Designing a helical minibinder against the PARK2 co-regulated protein

The site on this target, the PARK2 co-regulated protein from Bilateria, posed a problem of mixed chemistry. Aromatic rings and aliphatic side chains lay among polar and charged groups, on both helices and loops. A binder had to cover the greasy surface without leaving the polar groups cut off from water and short of partners. All structures and binding effects described here were predicted by computation, not measured in a laboratory.

Target sequence: MVEIEKLDYHHYLPLFFDGLCDTTHPYDFFARQGIHDMLEHGGMKILPVIPQLIIPIKNALNTRNKQIICTTLKVLQHLVVSADMVGEALVPYYRQILPVLNIFKNVNVNTGDGIDYSQQKRENIGDLIQETLEIFELYGGEDAFINIKYMIPTYESCIYN

Starting design, a 63-residue minibinder: SAEHDRRASEILEASVAKMNIVSAQYRADLRNGVSLPAAERKRDRGQAVVFNGIIASLLELDQ

Predicted starting complex, target first:
Amino acid sequence: MVEIEKLDYHHYLPLFFDGLCDTTHPYDFFARQGIHDMLEHGGMKILPVIPQLIIPIKNALNTRNKQIICTTLKVLQHLVVSADMVGEALVPYYRQILPVLNIFKNVNVNTGDGIDYSQQKRENIGDLIQETLEIFELYGGEDAFINIKYMIPTYESCIYN
Amino acid sequence: SAEHDRRASEILEASVAKMNIVSAQYRADLRNGVSLPAAERKRDRGQAVVFNGIIASLLELDQ
Repeated sequence: MVEIEKLDYHHYLPLFFDGLCDTTHPYDFFARQGIHDMLEHGGMKILPVIPQLIIPIKNALNTRNKQIICTTLKVLQHLVVSADMVGEALVPYYRQILPVLNIFKNVNVNTGDGIDYSQQKRENIGDLIQETLEIFELYGGEDAFINIKYMIPTYESCIYN
Repeated sequence: SAEHDRRASEILEASVAKMNIVSAQYRADLRNGVSLPAAERKRDRGQAVVFNGIIASLLELDQ
């Protein structure tokens, strides 16, 4: 077993996050696998790196590519739960990363009958956005809800989740 | 550093050929009637081997 947690997190975690925009095999796999393994094993090394991850995350979400956005949202959910205080550390950055999600939040609700036959396990991007914002609220501390709501006015609190 | 980044990129690029072999084997398995779950499991193991080699090389680069 290779000890990925021994990598320099300030150098490699942002490098792998830059790859979120890459859809070319095998670089898309390398980015996702590197992120997953570093977050799973990173512990306390993750929190100090958060400021360096914001631009890669912003760029991935601003591609407006549904597949890249869905992958990035799953990465964000993992990031928030990967170490203590990470969710709270993201709150100041919501204004850089959340606004683009307004474009996609209600897509499947509004079209009701939209069908994507290209993949049997296609994720509903609107549901994934809601799920991600709920995790942001749950782990973001007392200021999370108001700051999410400011950026995404249609968001409803998940405290009951 | 720029030098470290270039060498890390070289490690990643060298691993592309190994991934192409894993992909070619996967396509061959499907043509030969291997079930989708079995072919995916074998592909995933091959990909993991290649990726672990990348990480080992990056760790050596940092040493």

The starting design met the target with two helices. On helix 1, binder L12, V16 and M19 lay against a patch formed by target P26, Y27, F29 and F30, while binder H4, D5 and S23 made hydrogen bonds. Helix 2 touched the same patch through Q47, F51 and I54, and its later residues reached target V2, I4, K6, L7 and Y12. Each mutation below was made in the binder and compared with the running best, initially this starting design.

1. With Q47V, recognition of the target was predicted to deteriorate sharply. Binder Q47, on helix 2, had rested against target F29, whereas the mutant could not be placed on the target with confidence. Valine is shorter than glutamine, lacks its polar tip and branches close to the backbone, and any of these differences might have mattered.

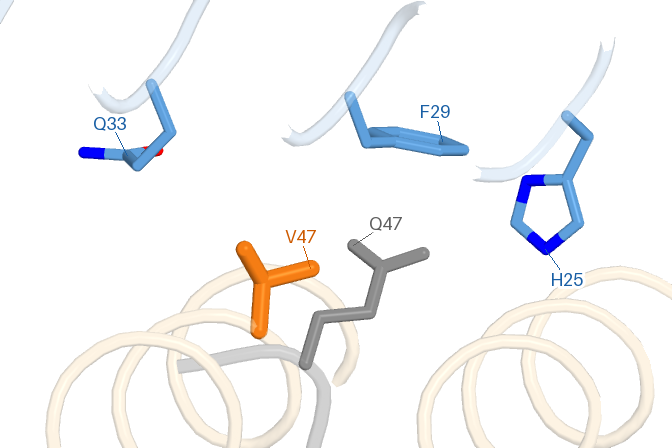
Q47V is shown with target H25, F29 and Q33, with the old side chain in gray, the new one in orange and target residues in blue. Dashes in these pictures mark polar contacts in a single prediction; the discussion ignores those that don't recur across predictions.

2. M19F gave what was probably, by computation, a worse binder. On helix 1, both methionine and phenylalanine contacted target P26, F29 and F30, so no lost partner accounted for the decline. A flexible methionine may have fitted among these three rings more easily than a rigid fourth ring could.

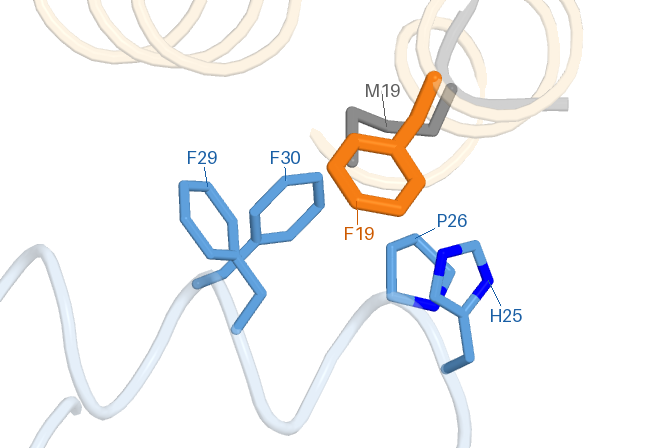
M19F is shown with target H25, P26, F29 and F30.

3. The model indicated that A56V greatly weakened the interface. Binder A56, on helix 2, had only grazed target V2, and the mutant had no reliable bound arrangement. So slight a contact explained little, although valine is bulkier than alanine and less suited to a helix.

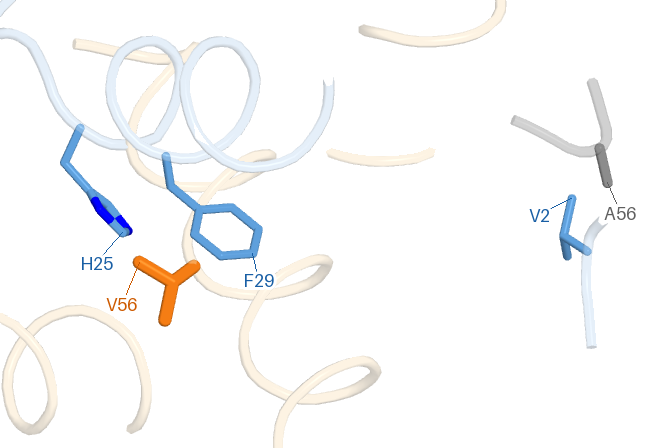
A56V, laid onto the earlier design's pose, is shown with target V2, H25 and F29.

4. Once S15P was made, predicted recognition fell steeply. Binder S15 had made only glancing contact with target F30, and the proline variant found no dependable position on the target. Proline lacks the backbone amide hydrogen needed within a helix, so it probably distorted helix 1 between the contacting residues L12 and M19.

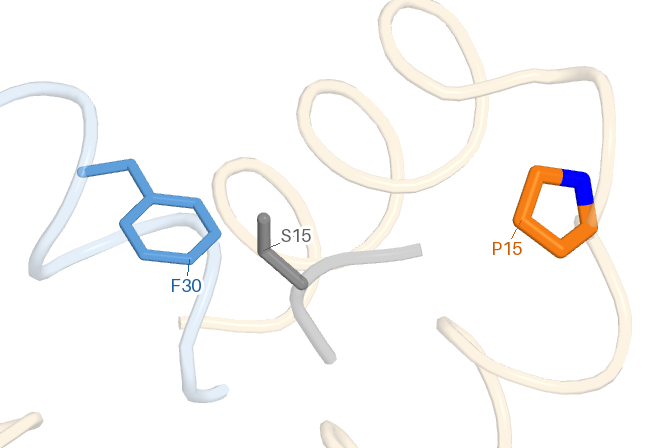
S15P, laid onto the earlier design's pose, is shown with target F30.

5. E13Q was computed to be a roughly neutral change. On helix 1, the glutamate had just brushed target Y27, whereas the glutamine formed a hydrogen bond to it. The new bond brought no evident advantage, perhaps because an exposed polar group gives up bonds to water in making one. The starting design remained the running best.

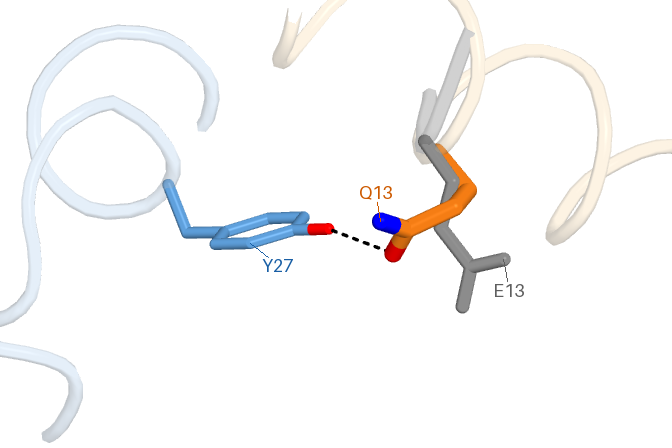
E13Q is shown with target Y27.

6. In the model, D5N left the interface about as strong as before. Aspartate and asparagine, near the beginning of helix 1, each formed a hydrogen bond to target H11. The two are almost the same shape, and the negative charge seemed dispensable. The mutation was not kept.

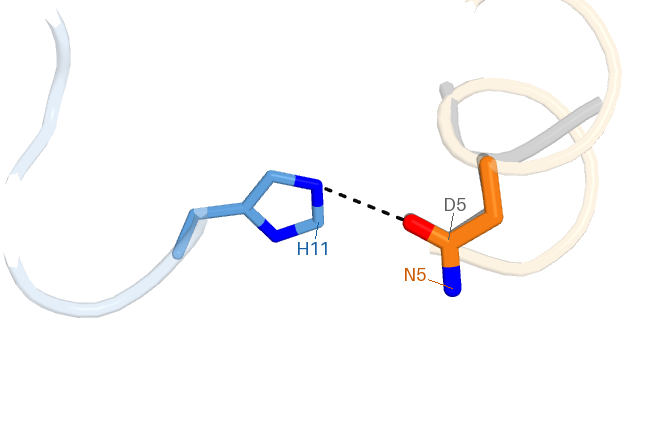
D5N is shown with target H11.

7. With I54L, recognition was predicted to improve greatly. Leucine, like isoleucine, lay against target F30 from helix 2, but the surrounding contacts changed. Binder V50 now also met F30 and binder L12 reached target Y27, while binder H4 lost its hydrogen bond to target Y12. Moving the side-chain branch one carbon away from the backbone may have let both helices settle more closely around the aromatic patch. This design became the running best.

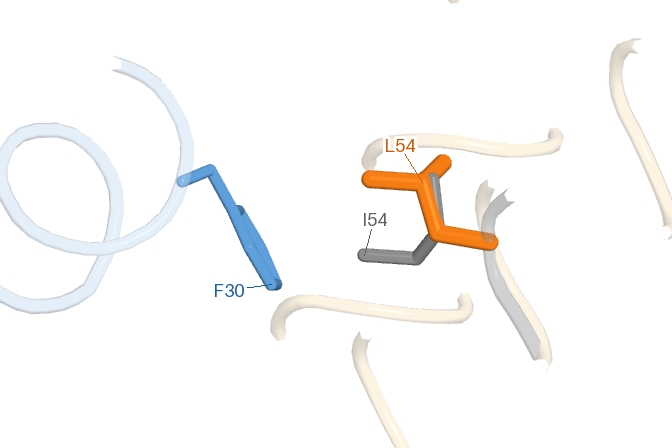
I54L is shown with target F30.

8. I55Q was computed to give a much poorer binder. On helix 2, I55 had nestled against target V2, I4 and L7, and with glutamine there the binding geometry became uncertain. An amide was presumably a poor partner for three aliphatic side chains, which offered it no hydrogen bonds.

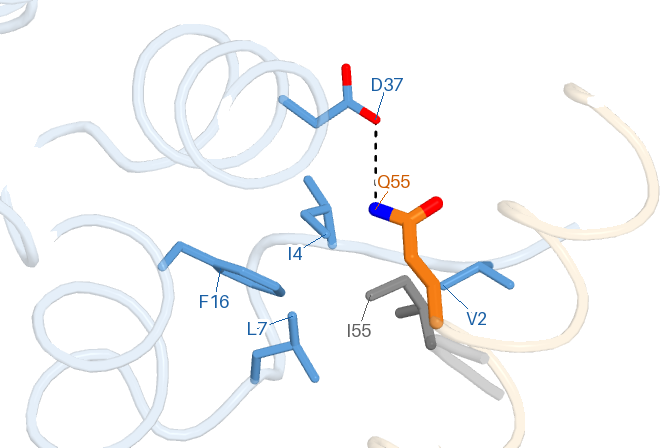
I55Q is shown with target V2, I4, L7, F16 and D37.

9. The model indicated that Q47E strengthened the interface. Glutamate kept the glutamine's contact with target F29, preserving its length while adding a negative charge. The charge may have suited the surroundings, which included target H25, but no new contact appeared to explain the gain. The running best now carried Q47E+I54L.

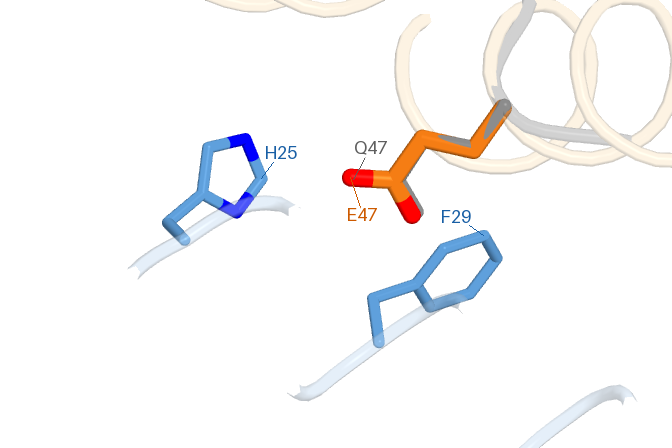
Q47E is shown with target H25 and F29.

10. When E47V was made, predicted recognition deteriorated severely. Valine still touched target F29, but binder L12 lost its contact with target Y27. Valine had now fared badly in place of both glutamine and glutamate, which suggested that position 47 needed a longer, polar-tipped side chain. Merely touching F29 was apparently not enough.

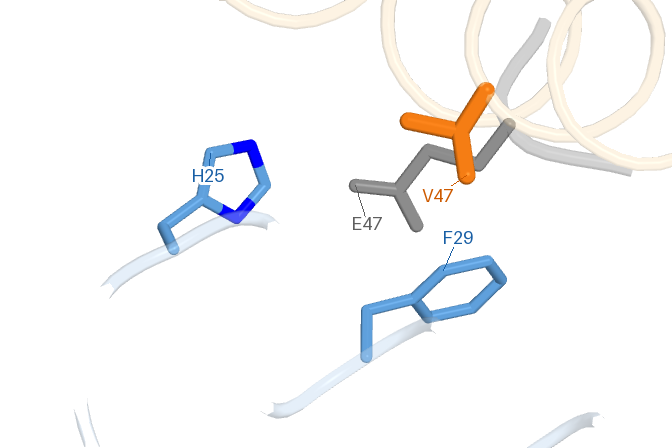
E47V is shown with target H25 and F29.

11. V49K was, by computation, probably a neutral change. Neither valine nor lysine at this helix 2 position made a lasting contact with the target. The added charge was presumably accommodated by water, and the running best was unchanged.

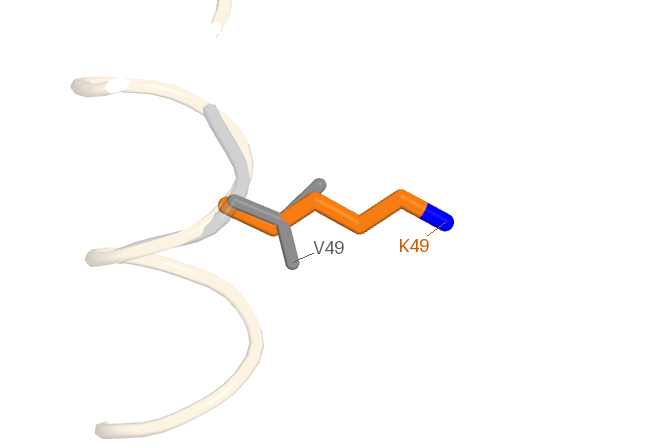
V49K is shown with no target residue close enough to be drawn.

12. According to the model, V50F weakened the interface considerably. Binder V50, on helix 2, had lain against target F30 since the introduction of I54L, but phenylalanine held no consistent contact with the target. The ring was probably too large for the space that valine filled, so a larger hydrophobic residue yielded less packing.

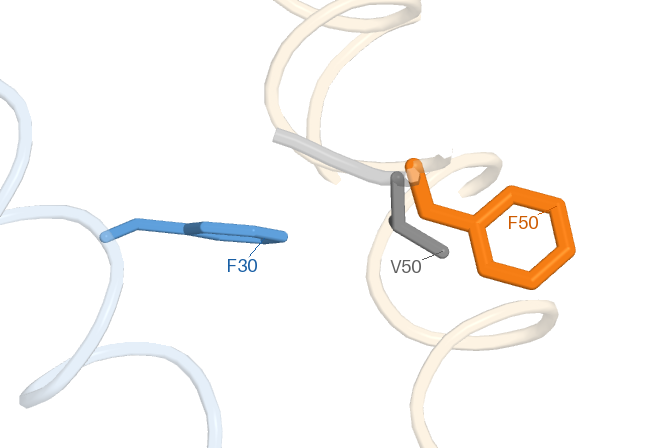
V50F is shown with target F30.

13. With E13Y, recognition was expected to deteriorate markedly. In the running best, binder E13 had come to form a hydrogen bond with target Y27, a residue that the new tyrosine scarcely reached. Together with the tolerance of glutamine seen earlier, this suggested that a slender, flexible polar side chain suited position 13 better than a bulky ring.

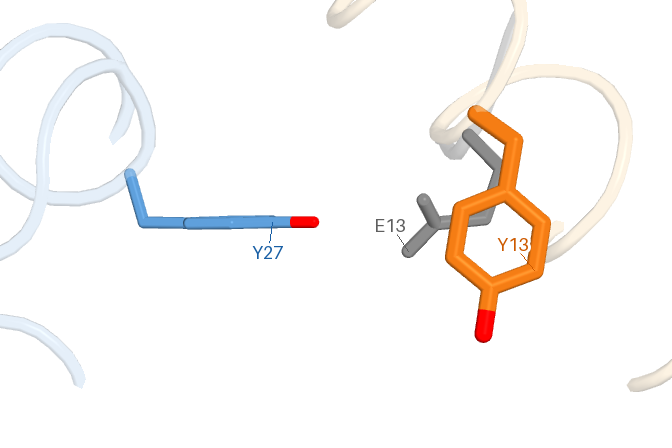
E13Y is shown with target Y27.

14. N52V produced what was computed to be a far worse binder. Both asparagine and valine, on helix 2, contacted target V2, so the contacts left the loss unexplained. The position lay beside the target's amino-terminal loop, where a polar, partly solvated side chain may have fitted better than a branched hydrocarbon.

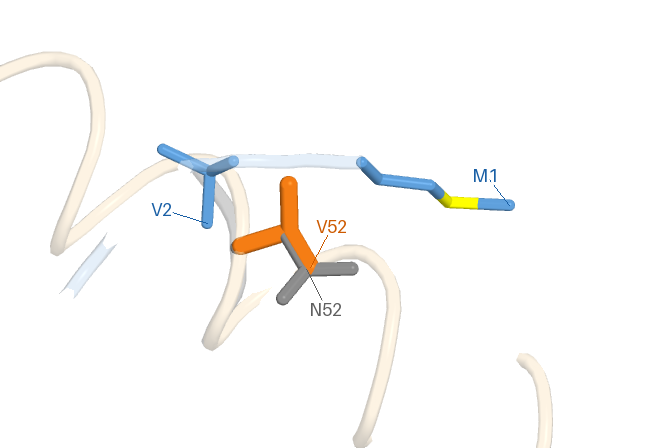
N52V is shown with target M1 and V2.

15. The model indicated that A8V strengthened the interface. Alanine, on helix 1, had made no persistent contact, whereas valine lightly touched target Y12 and L15. Binder H4 also came to rest against target H11, while binder F51 lost its contact with target F30. The two added methyl groups may have begun to fill an empty space, although the contacts were too light to make this certain. The running best became A8V+Q47E+I54L.

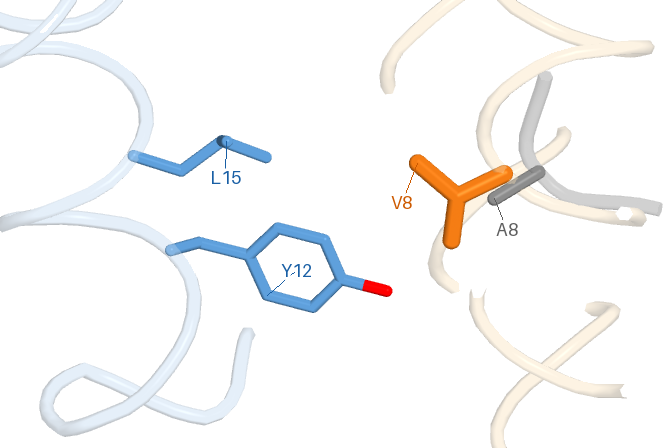
A8V is shown with target Y12 and L15.

16. When V49K was made again, now alongside A8V, recognition was predicted to continue essentially unaltered. As before, neither side chain engaged the target steadily. The same result in a second background supported the view that position 49 lay outside the interface, and valine was retained.

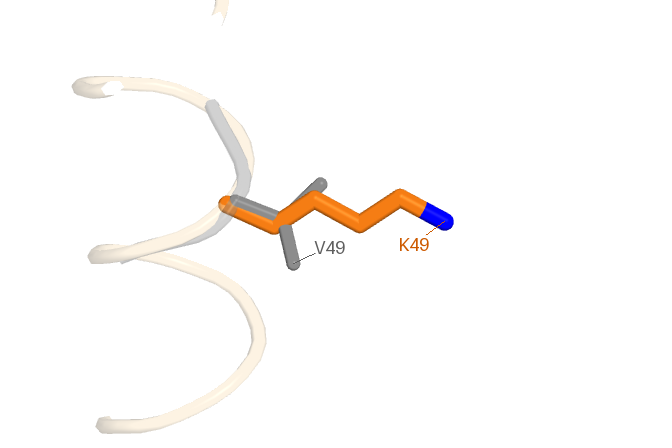
V49K is shown with no target residue near enough to appear.

17. V16A was computed to be an approximately neutral change. On helix 1, alanine preserved the valine's contacts with target P26 and Y27. Binder F51 regained contact with target F30 as binder L12 lost it, so small adjustments may have offset one another. The mutation was not carried forward.

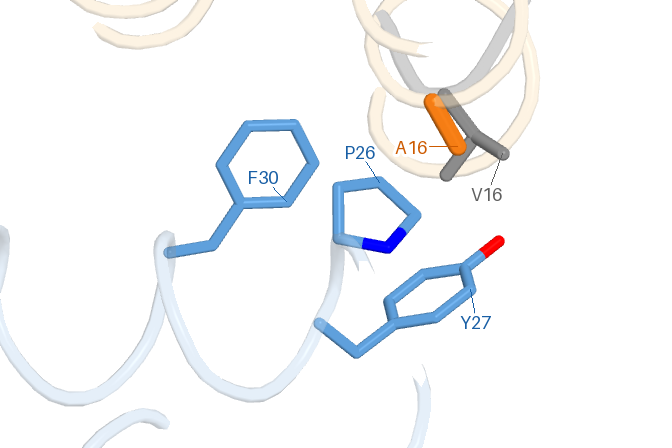
V16A is shown with target P26, Y27 and F30.

The best design overall was A8V+Q47E+I54L. It was predicted to bind far better than the starting design, and its interface was modelled with confidence.

Final design: SAEHDRRVSEILEASVAKMNIVSAQYRADLRNGVSLPAAERKRDRGEAVVFNGLIASLLELDQ

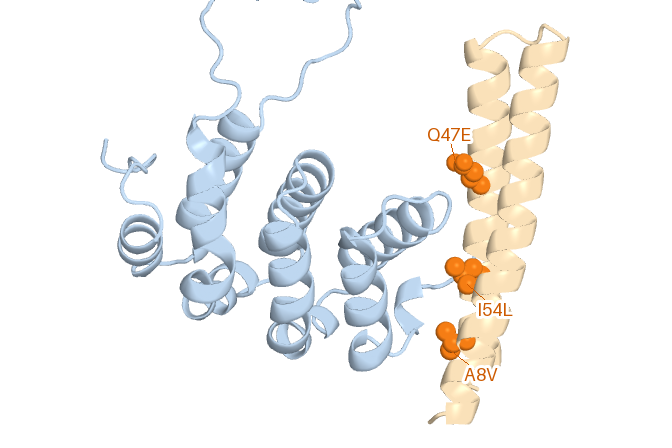
The whole final complex is shown with the target in pale blue, the binder in pale orange and the side chains that differ from the start as orange spheres.

The predictions favored a binder that surrounded the target's aromatic patch with closely fitting, nonaromatic side chains. Target F30 was central, contacted by binder L12, S15, M19, V50 and L54. Leucine was strongly preferred to isoleucine at 54, methionine to phenylalanine at 19, and valine to phenylalanine at 50. Either valine or alanine served at 16, against target P26 and Y27. A second hydrophobic region, target V2, I4 and L7, favored the aliphatic I55 over a polar replacement, and valine improved on alanine at 8, near target Y12 and L15. Binder F51, L58 and L59 added packing, and S23 and D62 formed hydrogen bonds to target H25 and Y12, although none of these was varied.

Around these regions, the predictions favored polar side chains: glutamate at 47 beside target F29, glutamate or glutamine at 13 beside target Y27, and asparagine at 52 beside target V2. Charge mattered little at binder positions 5 and 49. The changes to avoid, by these predictions, were aromatic rings at 13, 19 and 50, valine at 47, 52 and 56, glutamine at 55, and proline at 15 in the middle of the first helix's binding face.